The target was a bacterial PTS EIIA type-2 domain-containing protein. The sequence modelled may be a single domain of it. Proteins of this family relay phosphoryl groups during sugar uptake.

Target sequence: MLANQEEKWEKLKVLDFLDPASVVVDLAATHKRAALEELASLLEKSGKVRDAKATVDILLEREKLGSTGIGQGIAIPHAKTDQTTQVAAAFGLSRRGVQFDALDGEPVYIFFLLVAPPDAAGLHLKALARISRLLKDKFFRQSLRDVKDAVEVLKIIRDEDQY

The site combined a greasy surface with charged and polar edges. One helix and the loop after it offered Arg62, Leu65, Gly66 and Ile70. His78 and Lys80 lay on a strand, and Leu103 in another loop. A further helical region supplied His124, Leu125, Leu128, Ala129, Ser132, Leu135 and Lys136.

The starting binder was a minibinder of 87 residues.

Starting binder sequence: GERREERVAEFTVKGKRYRLTFRSVTYMKGGREVTNFSAELVSLDGEEVPEQLITLMLEIVASTSLLNIDQIFRIPVDQLKRAAALQ

Folding the sequences together gives this model.
């Protein structure tokens, strides 16, 4: 039983919960709320959340505890919500940078927004850890910054998310 | 071979006391340096820690593993204090 659950979590890949339709490489937003709105709209349009506005409200409540812009141009906004039935992510790249109140005081360029239903706490944590592990690699971050389109984003993630 | 680090903070919010212990273990695996983090939040008043605080601690630790131990440690202390104040 324990080995079976550990094996299942260790096999989770980012593309298992990041749909191609939820990827954007030219975020227009310049500030926190607008960035969350753009990303949540991708999840709504791709059928991953019921209501983008309600999802943004929940994400902003989480942001009040402290920014999920963790530094080095990265933000991983996240929340548990009834707006989704499965773990789901949206990816966004901003060319100009977003004023996201990041913990290091710098703009954010790379966004992985993650939502999960309340009953998927284990998968939610696993997904967060998987994303953060990839982002630790400076080459991975730079490759994402240099993409031309969403197809390149998906290729980079697939190639780097092997273990 | 292993390098172990620990940070401990105690804090009080609305008369309730907590201790956060944050640990890292760094070792070599296949020629690469690997660091694992773990955290524990306990009540110093003999009460159960509210589930939402434990959940928040775990989410912060999971989402900030690209940072060093001192950065990772201060983020959950600050955010847990704010969350506990909203109780």
């Amino acid at each position: 039983m324990l080995a079976n659950q550990e094996e299942k979590w260790e096999k989770l890949k980012v593309l298992d919960f990041l749909d191609p339709a939820s990827v954007v490489v030219d975020l227009a937003a310049t500030h926190k709320r607008a960035a969350l709105e753009e990303l949540a709209s991708l999840l709504e349009k791709s059928g991953k959340v019921r209501d983008a506005k309600a999802t943004v409200d929940i994400l902003l409540e989480r942001e009040k505890l402290g920014s999920t812009g963790i530094g080095q141009g990265i933000a991983i906004p996240h929340a548990k919500t009834d707006q989704t039935t499965q773990v789901a992510a949206a990816f966004g790249l901003s060319r100009r940078g977003v004023q996201f109140d990041a913990l290091d005081g710098e703009p954010v360029y790379i966004f992985f927004l993650l939502v999960a239903p309340p009953d998927a706490a284990g998968l939610h944590l696993k997904a967060l850890a998987r994303i953060s592990r990839l982002l630790k690699d400076k080459f991975f971050r730079q490759s994402l910054r240099d993409v031309k389109d969403a197809v390149e984003v998906l290729k980079i993630i697939r190639d780097e998310d092997q273990y | 071979g292993e390098r172990r680090e620990e940070r401990v903070a105690e804090f009080t919010v609305k008369g309730k006391r907590y201790r956060l212990t944050f640990r890292s273990v760094t070792y070599m695996k296949g020629g690469r340096e690997v660091t694992n983090f773990s955290a524990e939040l306990v009540s110093l008043d003999g009460e159960e820690v509210p589930e939402q605080l434990i959940t928040l601690m775990l989410e912060i630790v999971a989402s900030t593993s690209l940072l060093n131990i001192d950065q990772i440690f201060r983020i959950p202390v600050d955010q847990l204090k704010r969350a506990a104040a909203l109780q």

Two binder helices and the loop after the first made the interface. On helix 1, Leu56 packed against target Arg62 and Leu65, Leu58 against Leu125, and Ala62 against Leu128 and Ala129. Glu59 formed a salt bridge with target Lys80. In the loop, Ser65 hydrogen-bonded to target Ser132 while Leu66 sat against Ile70, Leu135 and Lys136. On helix 2, Gln79 hydrogen-bonded to target Arg62, and Ile75, Arg82 and Ala83 added contacts nearby.

All structures and outcomes described here were computed, not measured. Each variant was built on the parent sequence, the best predicted design up to that point, and replaced it only when predicted to be better.

## Variant 1

Three mutations were made together where helix 1 runs into the loop: serine 63 to aspartate, serine 65 to alanine and leucine 66 to valine. The variant was predicted to impair binding severely, so the parent sequence stayed in place. In the parent, binder Ser65 hydrogen-bonded to target Ser132 through both backbone and side chain, and Leu66 packed on Ile70, Leu135 and Lys136. The model could no longer place the binder reliably. Alanine cannot make the side-chain hydrogen bond and valine is smaller than leucine, which may have contributed, but the three effects cannot be separated.

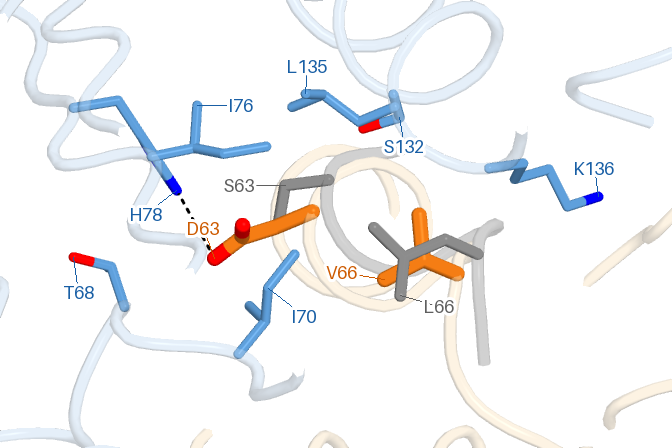
Binder mutations serine 63 to aspartate and leucine 66 to valine, with old side chains in gray, new ones in orange and target residues, including Ile70, Ser132 and Leu135, in blue. Here and below, any dashes link polar atoms that lie close in one sampled model; some don't hold up in repeat predictions, and the text doesn't count them.

## Variant 2

This variant combined leucine 58 to methionine on helix 1 with glutamine 79 to phenylalanine and leucine 86 to phenylalanine on helix 2. It was expected to be a much weaker binder and was set aside. Met58 still packed on target Leu125, and Phe86 gained packing on Leu65. Phe79, however, lost the hydrogen bond to target Arg62 and touched Gly66 and Leu103 instead. Binder Ser65 also lost its hydrogen bonds to Ser132. The lost polar contacts may have outweighed the new greasy ones, though no single mutation can be blamed here.

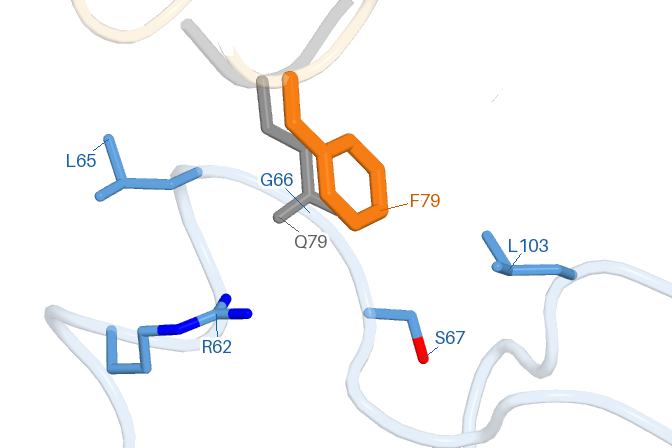
Binder mutation glutamine 79 to phenylalanine, shown near target Arg62, Leu65, Gly66 and Leu103.

## Variant 3

On strand 2, away from the interface, phenylalanine 22 was changed to leucine. The mutation was predicted to improve binding, and the variant became the new parent sequence. Neither side chain held a steady contact with the target. The one recorded change was at binder Leu66, which now also packed on target Ser132. That is too little to explain the gain; an indirect effect through the binder's own structure is possible but was not shown.

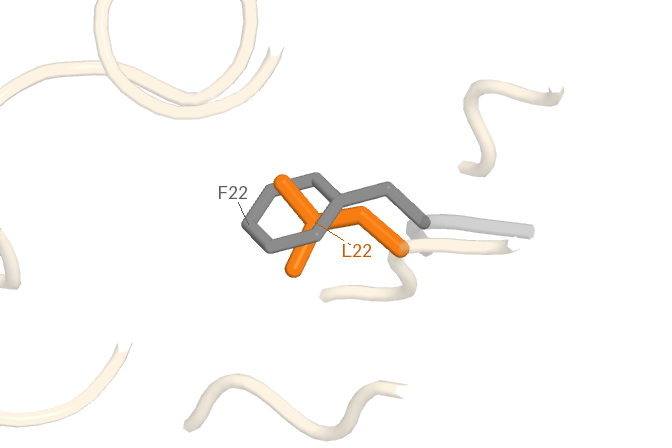
Binder mutation phenylalanine 22 to leucine, with no target residue close enough to be drawn.

## Variant 4

Alanine 39 to tryptophan on strand 3 was joined by leucine 56 to isoleucine and serine 63 to tyrosine on helix 1. A large predicted loss followed, and the parent sequence was kept. Trp39 made no steady target contact, as was true of Ala39. Ile56 kept its packing on target Leu65 but lost Arg62. Tyr63 gained packing on Ile70 and a backbone hydrogen bond to Ser132, while binder Thr64 lost Ile70 and Leu66 lost its own backbone bond to Ser132. The binder shifted on the target, perhaps because tyrosine is much bulkier than serine, but the mutations were not tested apart.

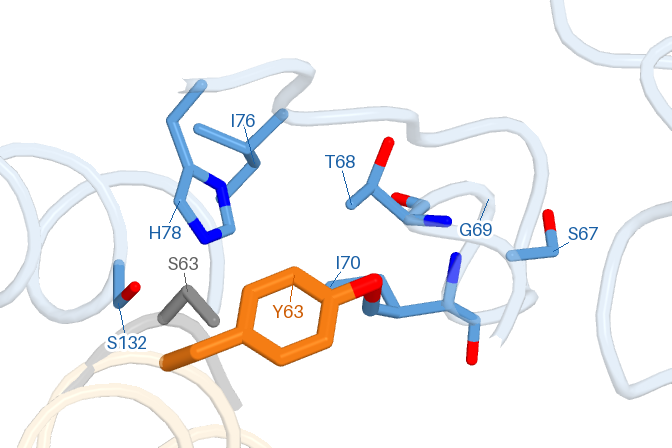
Binder mutation serine 63 to tyrosine, shown near target Ile70, His78 and Ser132.

## Variant 5

Glutamine 79 to phenylalanine was now made alone, on helix 2. By itself it was predicted to destabilize the complex strongly, and it was not carried forward. Phe79 still packed on target Leu65 and Gly66, but the hydrogen bond to Arg62 was gone. Binder Leu66 also lost its backbone hydrogen bond to, and packing on, Ser132. Phenylalanine has no polar group to offer arginine, which probably accounts for part of the loss.

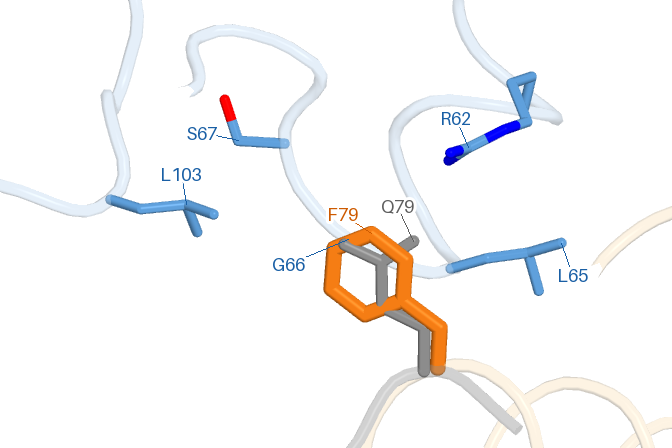
Binder mutation glutamine 79 to phenylalanine, tested alone, near target Arg62, Leu65 and Gly66.

## Variant 6

The last binder residue, just beyond helix 2, was changed: glutamine 87 to leucine. This variant was a better predicted binder than the parent sequence and took its place. Neither Gln87 nor Leu87 made a steady contact with the target, and no other contact was recorded as changing. The interface therefore offers no explanation for the improvement.

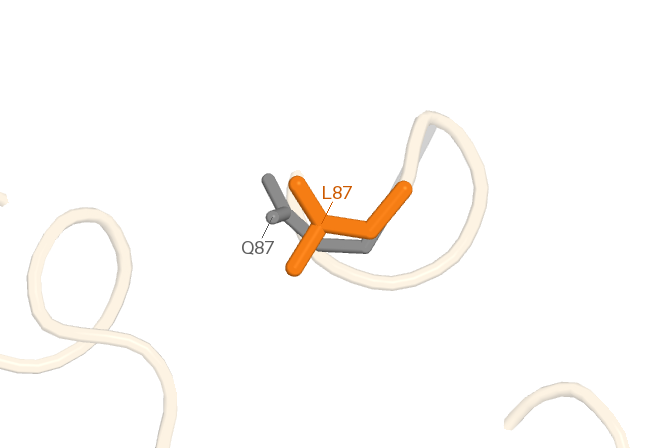
Binder mutation glutamine 87 to leucine, with no target residue close enough to be drawn.

## Variant 7

Glutamine 79 to asparagine kept the amide group on helix 2 but shortened the side chain. The variant was expected to be a far weaker binder, leaving the parent sequence unchanged. Asn79 retained the hydrogen bond to target Arg62 and added one to the backbone of Leu65. What it lost was the packing on Leu65 and Gly66, and binder Leu66 gave up contacts with Ile74 and Ser132. The shorter side chain probably could not bond and cover the surface at once, as glutamine did.

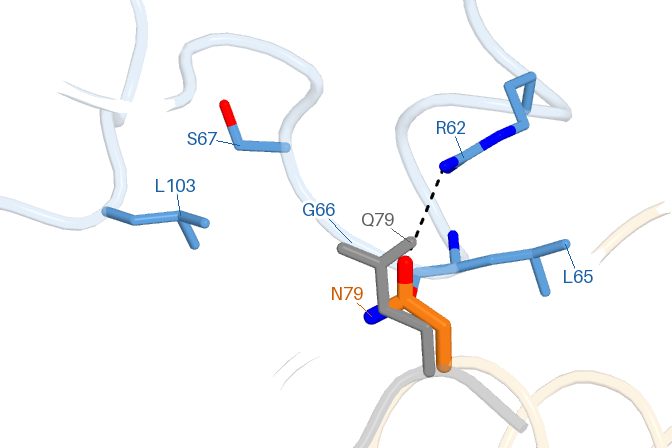
Binder mutation glutamine 79 to asparagine, shown near target Arg62, Leu65 and Gly66.

## Variant 8

Leucine 20 to valine was a small trim on strand 2, at a position without steady target contact. It brought a predicted loss, and the parent sequence stood. Binder Glu59 gained a hydrogen bond to target His124, whereas Leu66 lost its packing on Ile74 and Ser132. Those losses fit the direction of the result, but how a change at position 20 would cause them is not evident from the contacts.

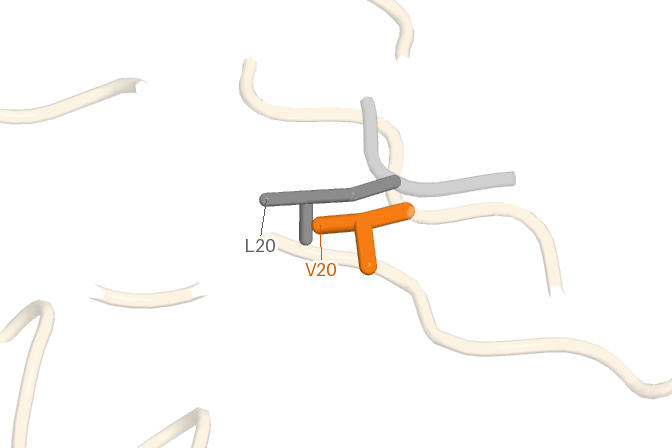
Binder mutation leucine 20 to valine, with no target residue close enough to be drawn.

## Variant 9

In the loop, serine 65 to threonine kept the hydroxyl group and added a methyl. The variant was a poorer predicted binder and was dropped. Thr65 preserved both the backbone and side-chain hydrogen bonds to target Ser132, but neighbouring binder Leu66 no longer packed on that serine. The extra methyl gained no recorded contact of its own, so the contacts explain the loss only in part.

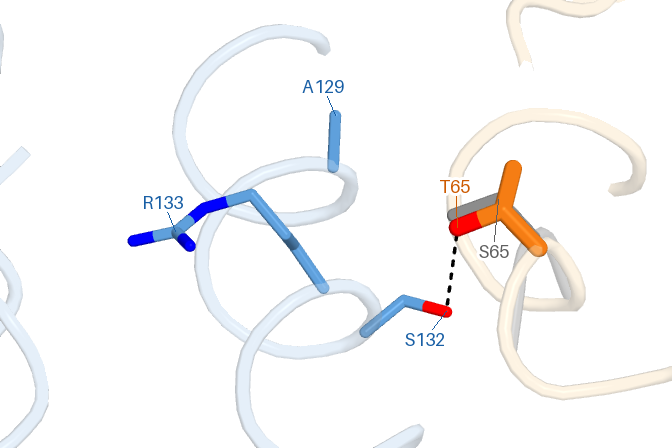
Binder mutation serine 65 to threonine, shown near target Ala129, Ser132 and Arg133.

## Variant 10

Aspartate 78 to asparagine removed a negative charge from helix 2. Predicted binding was essentially unchanged, and the parent sequence was retained. Neither residue made a steady target contact, and nothing else at the interface was recorded as different. Without a target partner, the charge apparently mattered little.

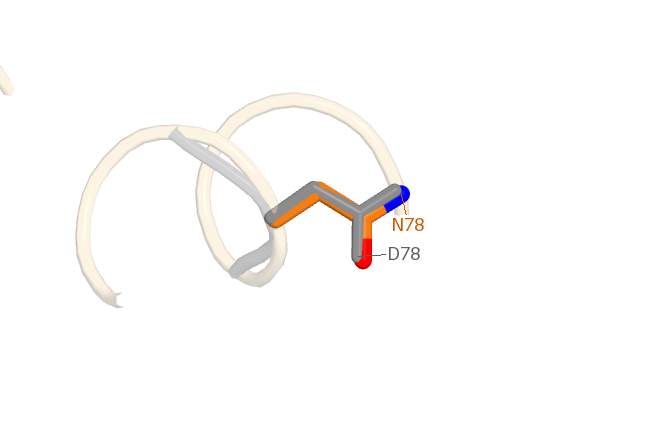
Binder mutation aspartate 78 to asparagine, with no target residue close enough to be drawn.

## Variant 11

Arginine 32 to alanine, on strand 3, took away a long charged side chain. The complex was predicted to be about as stable as before, so the parent sequence carried on. Arg32 had formed salt bridges with target Asp137 and Glu160, and Ala32 touched nothing. Binder Glu59 also lost its packing on His78. These salt bridges seem to have added little, possibly because such charges are also well satisfied by water.

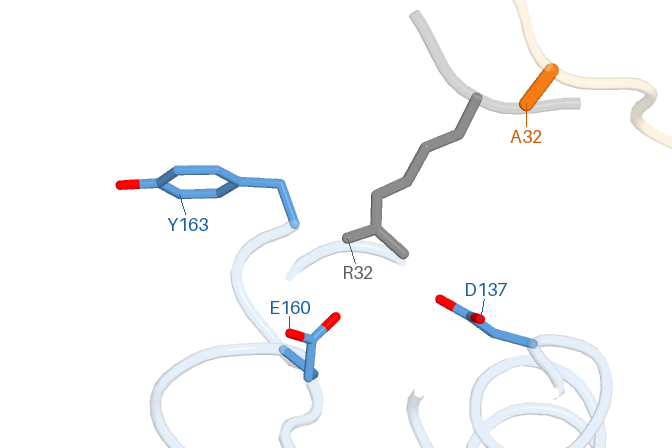
Binder mutation arginine 32 to alanine, shown near target Asp137, Glu160 and Tyr163.

## Variant 12

Threonine 55 to glutamate placed a negative charge on helix 1 near target Lys80. No real change in binding was predicted, and the mutation was not adopted. Thr55 had made only slight contact with the lysine, while Glu55 formed a salt bridge with it. Meanwhile binder Glu59 lost its packing on His78. As Glu59 already paired with Lys80 in the parent, a second acid may have been largely redundant.

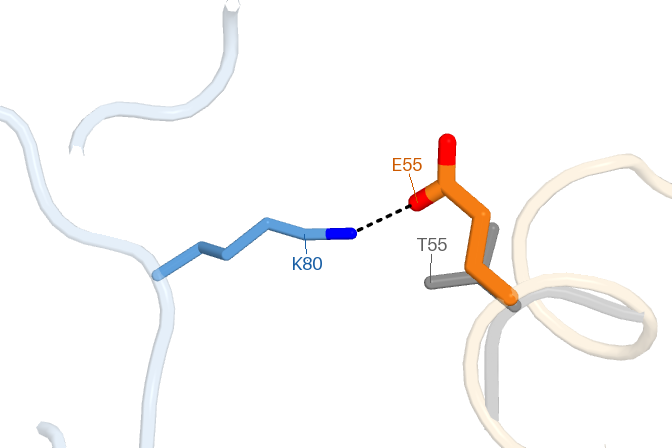
Binder mutation threonine 55 to glutamate, shown near target Lys80.

## Variant 13

Leucine 58 to arginine exchanged a greasy side chain on helix 1 for a charged one. The variant was predicted to bind about as well as the parent sequence, which was kept. Both Leu58 and Arg58 packed on target Leu125. The hydrocarbon part of arginine can cover a leucine much as another greasy side chain would, which may be why the swap was tolerated.

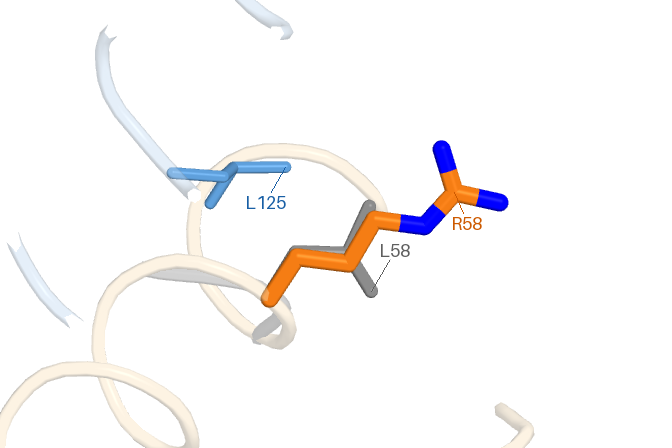
Binder mutation leucine 58 to arginine, shown near target Leu125.

## Variant 14

Asparagine 36 to serine on strand 3 was combined with alanine 62 to leucine on helix 1 and alanine 83 to isoleucine on helix 2. Together they were predicted to destabilize the complex badly, and the parent sequence remained. Ala62 had packed on target Ala129 and Ala83 on Leu65, while Asn36 had no steady contact. The model found no dependable placement for the variant. Larger side chains at the two alanine positions may have been too bulky for close contact, but the combination leaves their separate effects unknown.

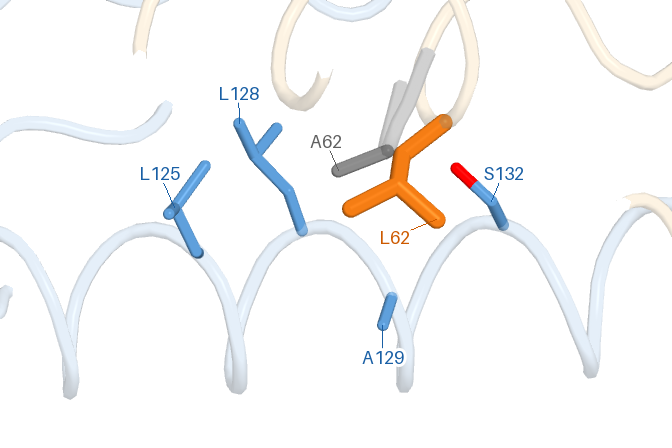
Binder mutation alanine 62 to leucine, shown near target Leu125, Leu128, Ala129 and Ser132.

## Variant 15

Three mutations came together: asparagine 36 to valine on strand 3, leucine 58 to glutamine on helix 1 and serine 65 to leucine in the loop. The variant was expected to be a stronger binder and became the new parent sequence. Val36 made no steady target contact, and Gln58 still packed on Leu125. Leu65 gave up the side-chain hydrogen bond to target Ser132, kept the backbone one, and packed on Ala129, Ser132 and Arg133. Binder Ala62 gained a backbone hydrogen bond to Ser132 as Leu66 lost its own. The new greasy contact at position 65 may have helped, but the gain belongs to the set.

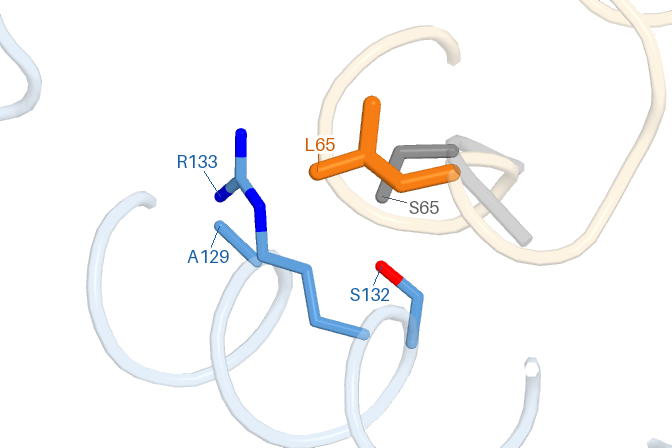
Binder mutation serine 65 to leucine, shown near target Ala129, Ser132 and Arg133.

## Variant 16

Isoleucine 60 to leucine rearranged a greasy side chain on helix 1 without changing its size. Even so, a large predicted loss resulted, and the parent sequence was kept. Both residues only grazed target Arg62. Binder Leu66 lost its packing on Ser132, but that seems too small a change to explain so large an effect.

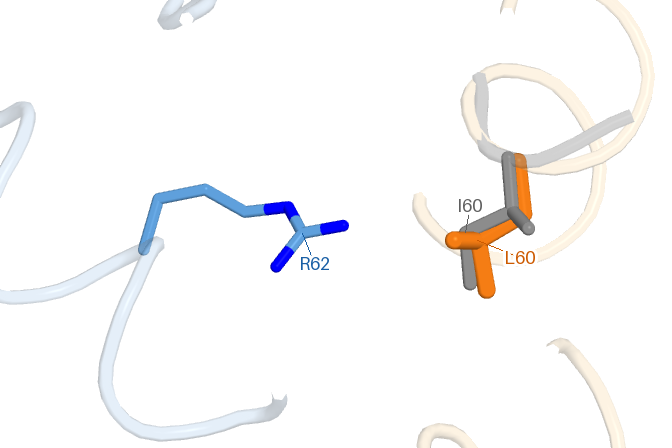
Binder mutation isoleucine 60 to leucine, shown near target Arg62.

## Variant 17

Leucine 86 to alanine cut back a side chain near the end of helix 2. Predicted binding held steady, and the parent sequence was not replaced. Leu86 had made only marginal contact with target Leu65, and Ala86 made none. Binder Ser63 and Leu66 gained backbone hydrogen bonds to Ser132, but lost packing on Leu128 and Ser132 respectively. So little contact was at stake at position 86 that its loss plausibly cost little.

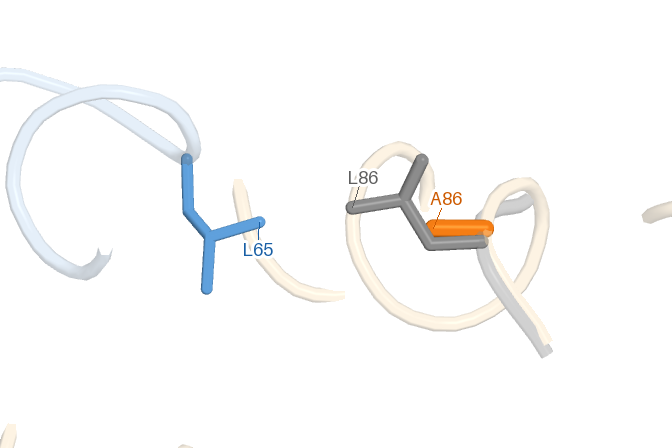
Binder mutation leucine 86 to alanine, shown near target Leu65.

## Variant 18

Glutamine 79 to phenylalanine was tried again, now beside Leu65 and Gln58 in the newer parent sequence. Once more the variant was predicted to impair binding severely, and it was rejected. The parent's Gln79 hydrogen-bonded to target Arg62 and packed on Leu65 and Gly66; with Phe79, no trustworthy placement emerged. The missing polar group again offers a likely partial reason.

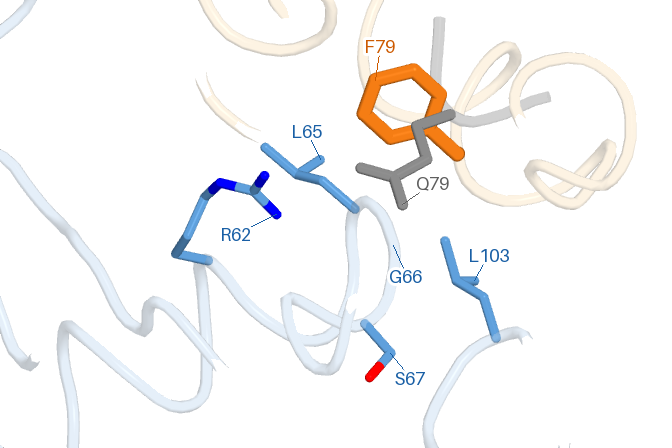
Binder mutation glutamine 79 to phenylalanine in the later parent sequence, near target Arg62, Leu65 and Gly66.

## Final design

The best predicted design was the parent sequence established by variant 15. It carried leucine at 22, valine at 36, glutamine at 58, leucine at 65 and leucine at 87, and was predicted to bind far better than the starting binder.

Final binder sequence: GERREERVAEFTVKGKRYRLTLRSVTYMKGGREVTVFSAELVSLDGEEVPEQLITLMQEIVASTLLLNIDQIFRIPVDQLKRAAALL

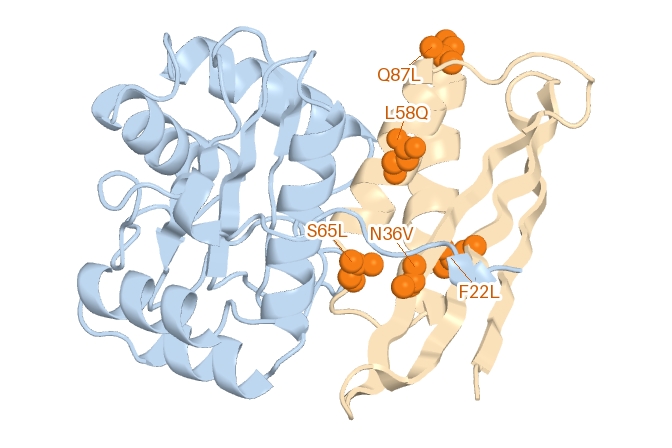
The whole final complex, with the target in pale blue, the binder in pale orange and the side chains that differ from the start as orange spheres.

## What this target wants from a binder

The clearest lesson lies at binder position 79, facing target Arg62, Leu65 and Gly66. The predictions favored glutamine, which both hydrogen-bonded and packed. Phenylalanine lost the bond, asparagine lost the packing, and each alone brought a large predicted loss.

Around target Ser132, the predictions favored a loop that stayed close. At position 65, threonine was predicted to be worse than serine, while leucine appeared in an improved set, so greasy packing on Ala129 and Arg133 is promising but not proven alone. Leucine 66 reached Ile70, Ile74, Leu135 and Lys136 in the final model and is sensibly kept; valine there was tested only in a failed combination.

Helix 1 positions differed in tolerance. Position 58 needed only a side chain able to cover target Leu125: arginine was neutral alone, and glutamine was accepted within the improved set. Isoleucine 60 was best left alone, although its contacts do not show why. Glutamate 59 paired with Lys80 throughout the parent sequences, and a second acid at position 55 added nothing predicted. Bulk at alanines 62 and 83 or at serine 63 carries risk, with the doubt that those mutations were never isolated.

Distant charge pairs, such as those of Arg32, offered little predicted benefit. Mutations away from the interface still mattered: leucine was favored at positions 22 and 87, and valine was disfavored at position 20, for reasons the contacts do not reveal.